The target is a DUF5615 family PIN-like protein from Bacteroidota.

Target sequence: MKFLCDVHISIKLAKHLNNKGFECIHINNILDKWFTSDSNIAKYSDANNLTLITKDFDFKNSFLVNKTPKKLIKINLGNISNAQLTEFLDRCIFDIETIDNNHNQYMIEIDTHFLKVTI

Starting minibinder sequence: MKKKHVEIPYYDEDDEKELKKAAEELEEEEDEEELEAAVLFFIILLNRLLRRKNFKILKEAVEALRKIIKEKGLDSKYFKILEKFLKEVQ

This is the structural model for those sequences.
Amino acid sequence: MKFLCDVHISIKLAKHLNNKGFECIHINNILDKWFTSDSNIAKYSDANNLTLITKDFDFKNSFLVNKTPKKLIKINLGNISNAQLTEFLDRCIFDIETIDNNHNQYMIEIDTHFLKVTI
Amino acid sequence: MKKKHVEIPYYDEDDEKELKKAAEELEEEEDEEELEAAVLFFIILLNRLLRRKNFKILKEAVEALRKIIKEKGLDSKYFKILEKFLKEVQ
């Protein structure tokens, strides 16, 4: 599966996912080529079959109302370090892969005690 | 509108307890959209069992899900998913 990291997600997390064998694009790597509105980010993500990783509530609202981005991971962990976020993703990346293999449209909310999956 | 969701606890070591919970939720659910989310939770648990190489429990869980799919008349696509798990355990 392939990821797109929003501007608020650290480049270190994107590198971590690449080191684990996932394709992961950070939005900063494409900013010069694309208008960076939330709508354009969602369109780019859907056109390339990426899973968007964000902390932004606006992407959750767009998923629920407009059904885009089709594949969304929303971080609901509050103020945590990049290392802590990496640990949460490592714990659940296998489950996230299972969801992606079974559905073409989903939102995964990473909470402290569980994943909340909307399909 | 569409709100089908499931809460998936982070992995722990009690595979049998998680499976009983998932099976009960699936058997009790009558809403077609909630059934899809409950089946997804069950599939996640099957994959966790496969990664731990818990093949005895995995075979039992696949048979339980197959029975539930038949009893509730769920989409035949789920049988194809179960076949993949059975191939992995041989």
């Amino acid at each position: 599966m392939k990821f797109l990291c929003d501007v608020h997600i650290s480049i270190k997390l994107a590198k971590h996912l690449n080191n684990k064998g996932f394709e992961c694009i950070h939005i900063n790597n494409i900013l010069d080529k694309w208008f960076t509105s939330d709508s354009n980010i969602a369109k780019y993500s859907d056109a390339n079959n990426l899973t968007l990783i964000t902390k932004d509530f606006d992407f959750k609202n767009s998923f629920l109302v407009n059904k885009t981005p089709k594949k969304l991971i929303k971080i609901n962990l509050g103020n945590i370090s990049n290392a802590q976020l990496t640990e949460f993703l490592d714990r659940c990346i296998f489950d996230i892969e299972t969801i992606d293999n079974n559905h073409n449209q989903y939102m995964i909310e990473i909470d402290t005690h569980f994943l909340k999956v909307t399909i | 509108m569409k709100k089908k969701h499931v809460e998936i606890p982070y992995y722990d070591e009690d595979d049998e307890k998680e499976l009983k919970k998932a099976a009960e939720e699936l058997e009790e659910e009558e809403d077609e959209e909630e059934l899809e989310a409950a089946v997804l939770f069950f599939i996640i648990l099957l994959n966790r069992l496969l990664r731990r190489k818990n093949f005895k429990i995995l075979k039992e869980a696949v048979e339980a899900l197959r029975k539930i799919i038949k009893e509730k008349g769920l989409d035949s696509k789920y049988f194809k998913i179960l076949e993949k798990f059975l191939k992995e355990v041989q």

Every structure and every effect on binding described here comes from computation, not experiment.

## Variant 1

K4M replaces the binder's Lys4, whose backbone hydrogen-bonds to target Ile119, and R48F removes a helix 2 salt bridge to target Asp95. The binder bearing both is predicted to badly underperform the starting sequence, which remains the working design. No reliable complex emerges. Phenylalanine cannot pair with aspartate's charge, a plausible cause, though K4M may contribute.

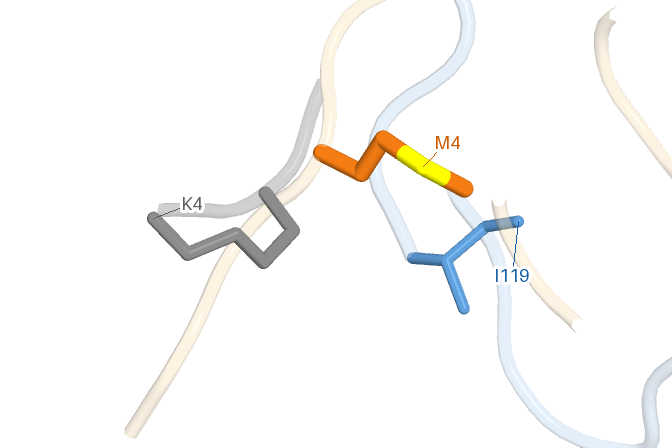
K4M beside target Ile119, with the old side chain gray, the new one orange and target residues blue. The close-ups each come from a single predicted structure, whose polar contacts are dashed; the text goes by what most predictions agree on, which may be fewer bonds.

## Variant 2

Y10I changes a loop tyrosine that touches target Phe88, Cys92 and Asp111 through Leu115, while R51M changes an arginine resting on target Phe94. Once they are introduced, the modelled interaction weakens. Ile10 covers less surface but forms a backbone hydrogen bond with target His113, and Met51 still meets Phe94. Either mutation could be responsible, and neither is kept.

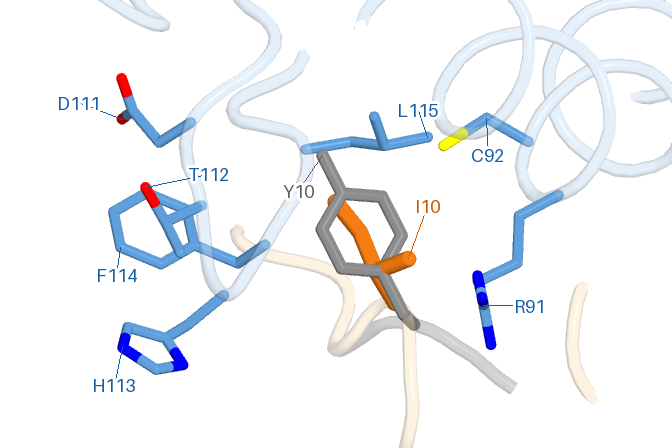
Y10I with target Arg91, Cys92 and Asp111 through Leu115.

## Variant 3

K4V and R48I revisit the residues bonded to target Ile119 and Asp95. E7V changes a strand residue lying on target Phe114, and A37M enlarges an alanine that grazes Ile119. Given these mutations, the variant is expected to fall far short of the working design. It has no dependable placement on the target, perhaps again for want of the salt bridge.

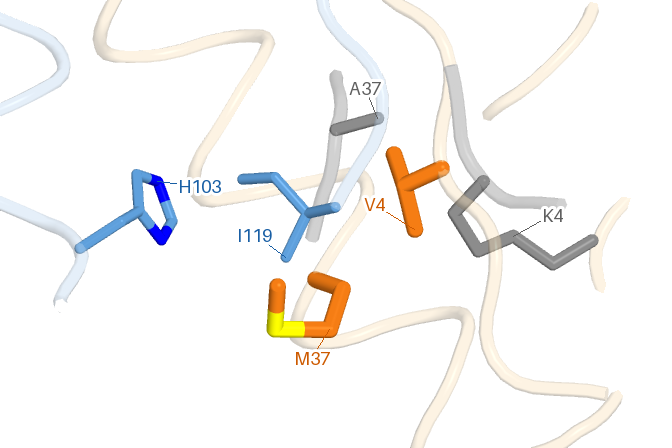
K4V and A37M near target His103 and Ile119.

## Variant 4

E7N and Y10I alter two residues touching target Phe114, while E18T and E28K lie in helix 1, without lasting target contacts. With these mutations, the predicted interaction is essentially undisturbed, and the working design stands. Asn7 still touches Phe114, and Ile10 again bonds to the His113 backbone. Tyrosine appears dispensable, at least in this combination.

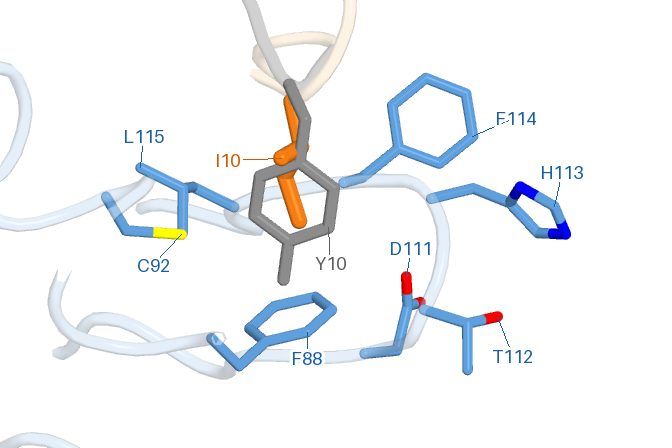
Y10I with target Phe88, Cys92 and Asp111 through Leu115.

## Variant 5

E7D shortens the side chain on target Phe114, and I43E adds charge where the binder only brushes target Thr98 and Asn102. The pair is worth a look because it hardly moves predicted binding. Glu43 gains a hydrogen bond to Asn102, but the binder's Glu36 and Leu40 lose target His103, possibly cancelling the benefit. Neither mutation is kept.

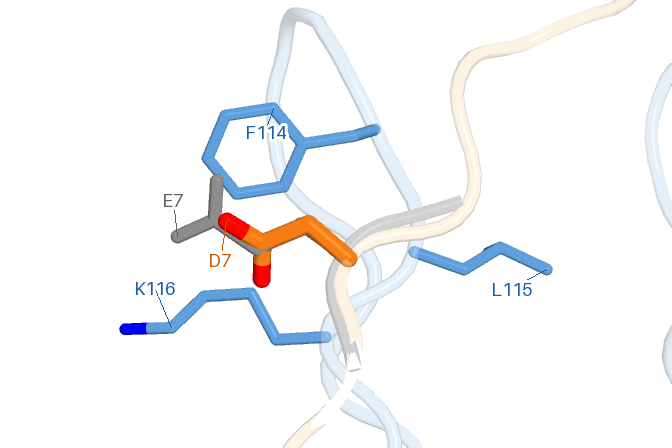
E7D beside target Phe114, Leu115 and Lys116.

## Variant 6

I8V trims a strand residue that bonds to the backbone of target Leu115 and leans on Val117. A37L enlarges the alanine just reaching target Ile119. The binder bearing both is predicted to outperform the working design and takes its place. Val8 keeps the backbone bond but loses Val117, while Leu37 takes over contact with Ile119 from the binder's Leu40. A better hydrophobic fit is plausible, though neither mutation is tested alone.

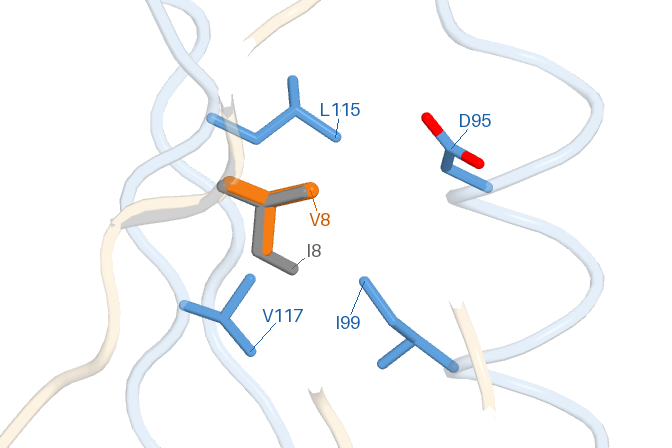
I8V among target Asp95, Ile99, Leu115 and Val117.

## Variant 7

K3P removes a lysine touching target Leu64 and Thr118, close to the like-charged Lys67. H5Y changes a histidine on target Lys116, and E7N and Y10I return at the Phe114 contacts. Once these are introduced, the computed interaction persists much as before, so none is adopted. Pro3 avoids the charge repulsion, Tyr5 reaches Thr118, and the binder's Tyr11 hydrogen-bonds to target Arg91. Ile10's smaller footprint and Glu36's lost contacts may offset these gains.

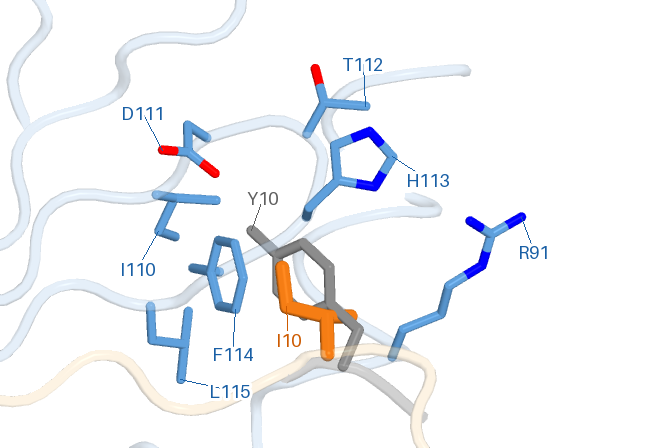
Y10I with target Arg91 and Ile110 through Leu115.

## Variant 8

K4R changes a lysine now only skimming target Val117 through Ile119, and V8Q replaces the valine paired with target Leu115. Given both, the variant is expected to bind far less well than the working design. No trustworthy complex is found. A polar glutamine may sit poorly beside the hydrophobic Leu115 and Val117, although K4R cannot be excluded.

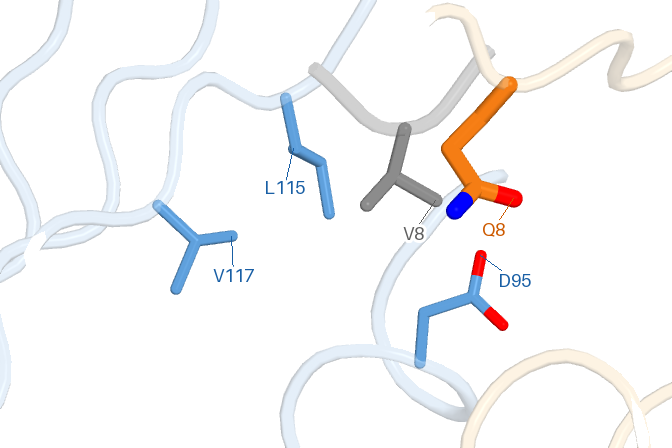
V8Q overlaid on the earlier design's pose, near target Asp95, Leu115 and Val117.

## Variant 9

Y10L replaces the tyrosine spread over target Phe88, Arg91, Cys92 and Asp111 through Leu115, and N47K replaces an asparagine on target Phe94. The modelled interaction is largely unaffected, leaving the working design in place. Lys47 touches target Thr98 instead. Leu10 makes the same His113 backbone bond as isoleucine, which may compensate for its smaller reach.

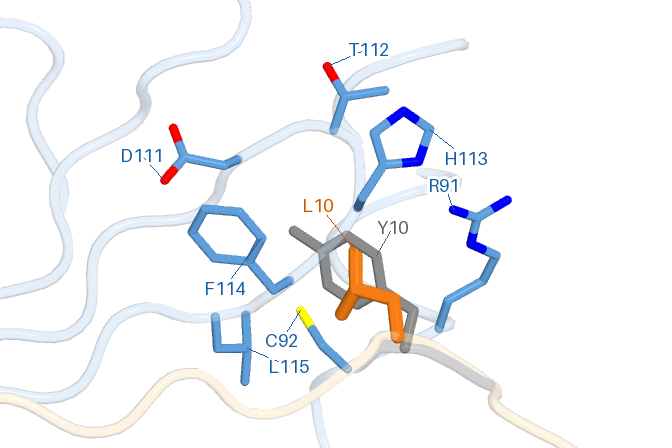
Y10L with target Arg91, Cys92 and Asp111 through Leu115.

## Variant 10

H5Y changes the residue on target Lys116, and Y10I again replaces the broadly contacting tyrosine. This simpler pairing is instructive because it leaves predicted binding about level. Tyr5 keeps Lys116 and the binder's Tyr11 gains target Arg91, while its Glu36 loses target His103 and Ile119. The exchange appears even, and the pair is not kept.

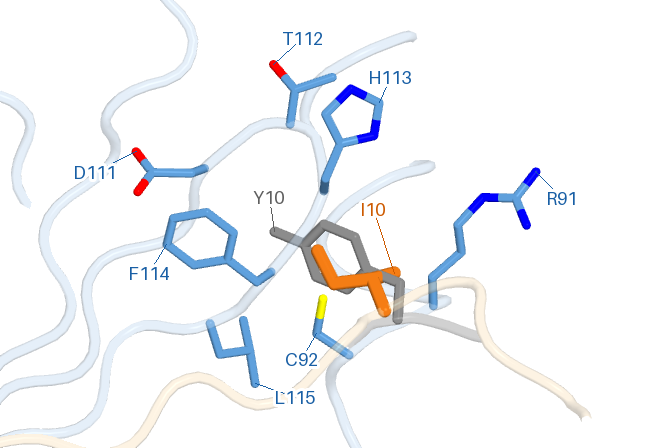
Y10I beside target Arg91, Cys92 and Asp111 through Leu115.

## Variant 11

V6L enlarges a strand valine paired with target Val117. In helix 2, E36K reverses a charge beside target His103 and Ile119, L40I reshapes a leucine on Ile99 and His103, and R51W replaces an arginine that touches Phe94 and now forms a salt bridge with target Glu97. The binder bearing all four is predicted to trail the working design by far. Leu6 keeps its backbone bond but not its packing, Lys36 disengages, Ile40 loses Ile99, and Trp51 shifts to target Arg91. The accumulated losses probably outweigh the few new contacts.

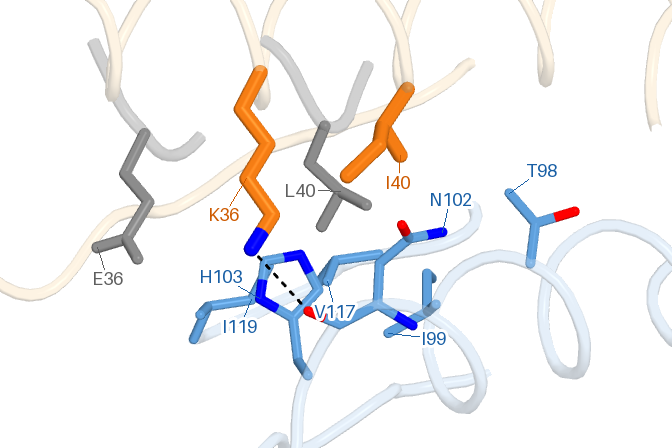
L40I and E36K near target Thr98, Ile99, Asn102, His103, Val117 and Ile119.

## Variant 12

K4Y replaces the lysine loosely adjoining target Val117 through Ile119, and R48H replaces the partner of target Asp95. Once both are introduced, the predicted interaction weakens sharply, and no credible complex forms. Histidine is shorter than arginine and mostly neutral, so it probably cannot sustain the salt bridge. However, Arg48 has only ever changed together with Lys4, so their effects cannot be separated.

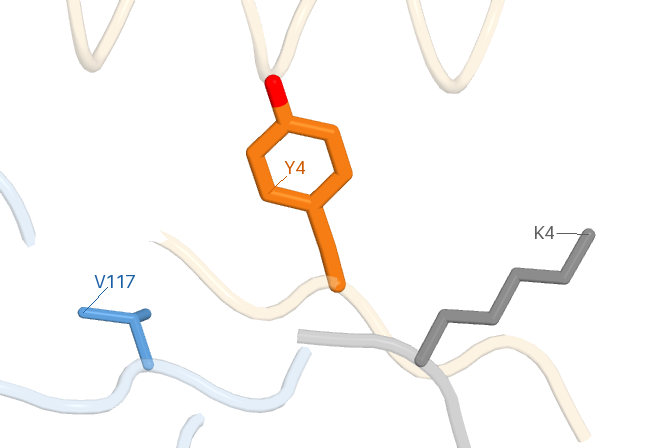
K4Y beside target Val117.

## Variant 13

V8F and N47W put large rings in place of residues contacting target Leu115 and Phe94, respectively. Given these mutations, the variant is expected to fall well below the working design. Phe8 keeps the backbone bond and presses on Leu115 and Val117, Trp47 moves to target Thr98, and the binder's Glu36 loses its contacts. The added bulk may disturb how helix 2 sits.

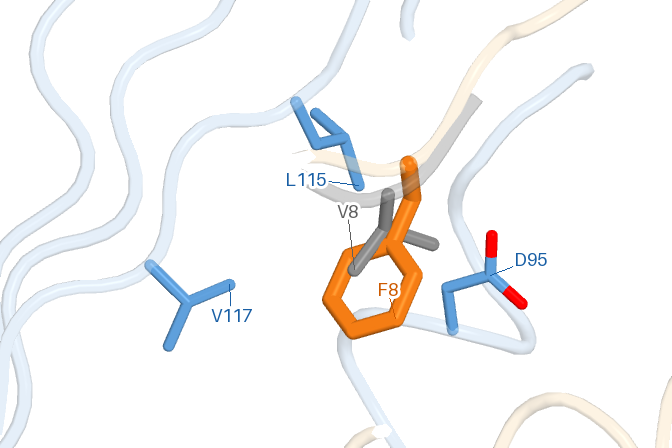
V8F among target Asp95, Leu115 and Val117.

## Variant 14

K3R retains a positive charge near target Lys67, and H5F changes the residue on target Lys116. V6D and L40R place charges where hydrophobic side chains meet target Val117 and Ile99, respectively. Due to this set, the modelled interaction is severely undermined, with no convincing bound arrangement. Burying charges against nonpolar surface is costly, making V6D and L40R the likeliest causes.

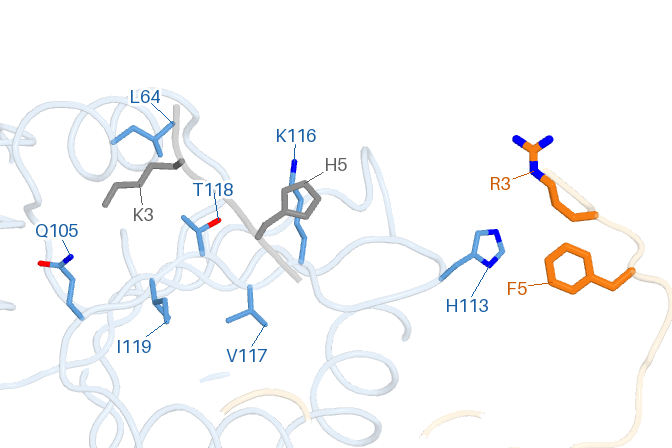
K3R and H5F overlaid on the earlier design's pose, near target Leu64 and Lys116 through Ile119.

## Variant 15

E7T and P9E change strand residues beside target Phe114, which the proline touches only lightly. L40H replaces the leucine on target Ile99 and His103, and R51M removes the charge paired with target Glu97. The combination merits attention because it greatly impairs predicted binding. With no reliable complex to inspect, the cause is uncertain, but positions 40 and 51 have both changed in earlier setbacks.

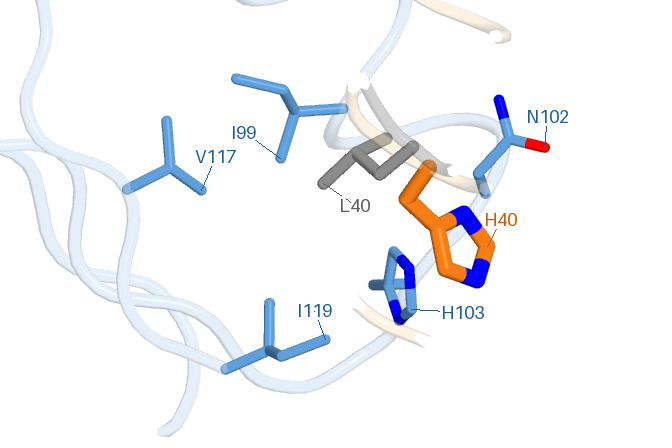
L40H overlaid on the earlier design's pose, near target Ile99, Asn102, His103, Val117 and Ile119.

## Variant 16

H5Y and Y10I recur at the contacts with target Lys116 and Phe114. E36K changes the glutamate on target His103 and Ile119, while L86I has no steady target partner in helix 4. The binder bearing these is predicted to perform like the working design, which stays. Lys36 only grazes Ile119, and the binder's Tyr11 again meets target Arg91. E36K alone therefore seems unlikely to explain variant 11.

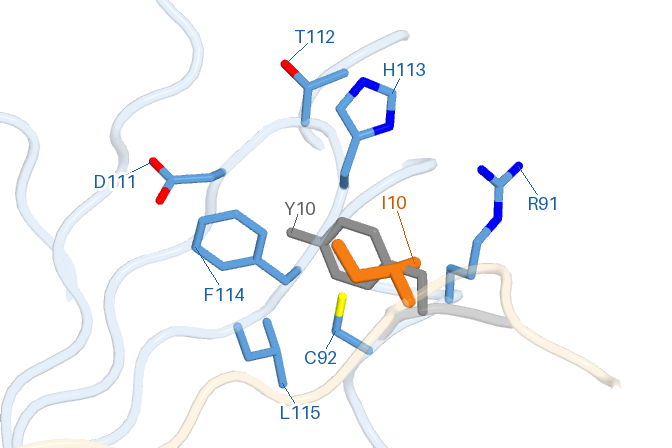
Y10I alongside target Arg91, Cys92 and Asp111 through Leu115.

## Variant 17

Y10I again replaces the tyrosine covering target Asp111 through Leu115, and E36Q neutralizes the glutamate on target His103 and Ile119. E33T and K77R change residues without steady target contacts. Once they are introduced, the computed interaction strengthens, and this becomes the working design. Ile10 bonds to the backbone of target His113, the binder's Tyr11 hydrogen-bonds to target Arg91, Gln36 rests on Ile119, and Thr33 just reaches it.

Y10I has brought no gain in earlier combinations, so its companions probably matter. Ile119 ends the target chain, and removing two acidic residues near its carboxylate may ease repulsion.

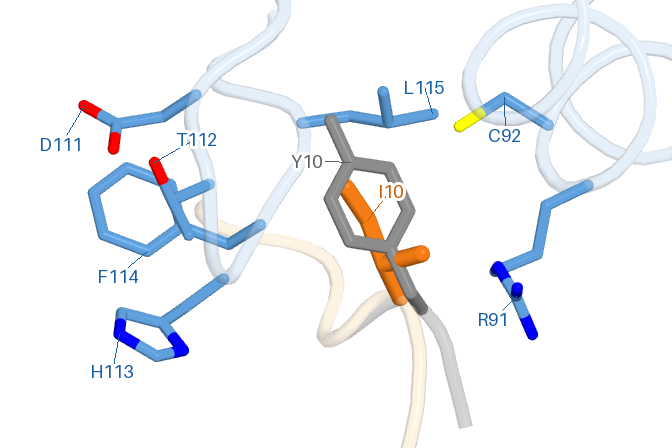
Y10I against target Arg91, Cys92 and Asp111 through Leu115.

## Variant 18

V8M lengthens the residue paired with target Leu115, and I10S shrinks the one spanning target Arg91, Cys92 and His113 through Leu115. I43F enlarges a residue skimming target Thr98 and Asn102, while R77T has no steady partner. Given these mutations, the variant is expected to fall far short of the working design. No dependable complex appears. Serine may leave hydrophobic surface uncovered, and methionine or phenylalanine may crowd the interface.

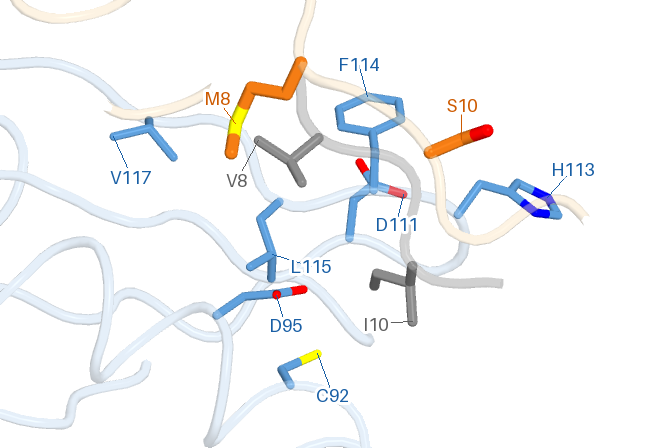
I10S and V8M overlaid on the earlier design's pose, near target Cys92, Asp95, His113 through Leu115 and Val117.

## What the predictions favor

The best design is variant 17, carrying I8V, Y10I, E33T, E36Q, A37L and K77R. It is predicted to bind far better than the starting sequence, with a confidently modelled interface.

Final sequence: MKKKHVEVPIYDEDDEKELKKAAEELEEEEDETELQLAVLFFIILLNRLLRRKNFKILKEAVEALRKIIKEKGLDSRYFKILEKFLKEVQ

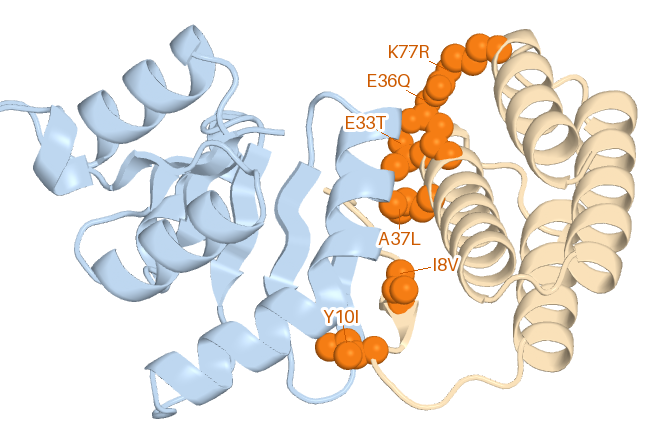
The final complex, with the target pale blue, the binder pale orange and side chains that differ from the start as orange spheres.

The predictions favor a binder strand whose backbone pairs with target Val117 and Leu115 through compact hydrophobic residues, Val6 and Val8. Binder position 10 accepts tyrosine, isoleucine or leucine, and with isoleucine the neighboring Tyr11 can reach target Arg91. Positions 5 and 7 tolerate some variation.

Along helix 2, they favor Leu37 against target Val117 and Ile119, Leu40 and Ile44 against Ile99, and neutral residues at 33 and 36 near the target's chain end. Arg48 should keep its salt bridge with target Asp95, and Arg51 its place on Phe94.

They disfavor charge at binder positions 6 and 40, larger or polar side chains at 8, serine at 10, and replacing Lys4, Arg48 or Arg51. Because every variant combines mutations, these preferences remain inferences about the individual positions.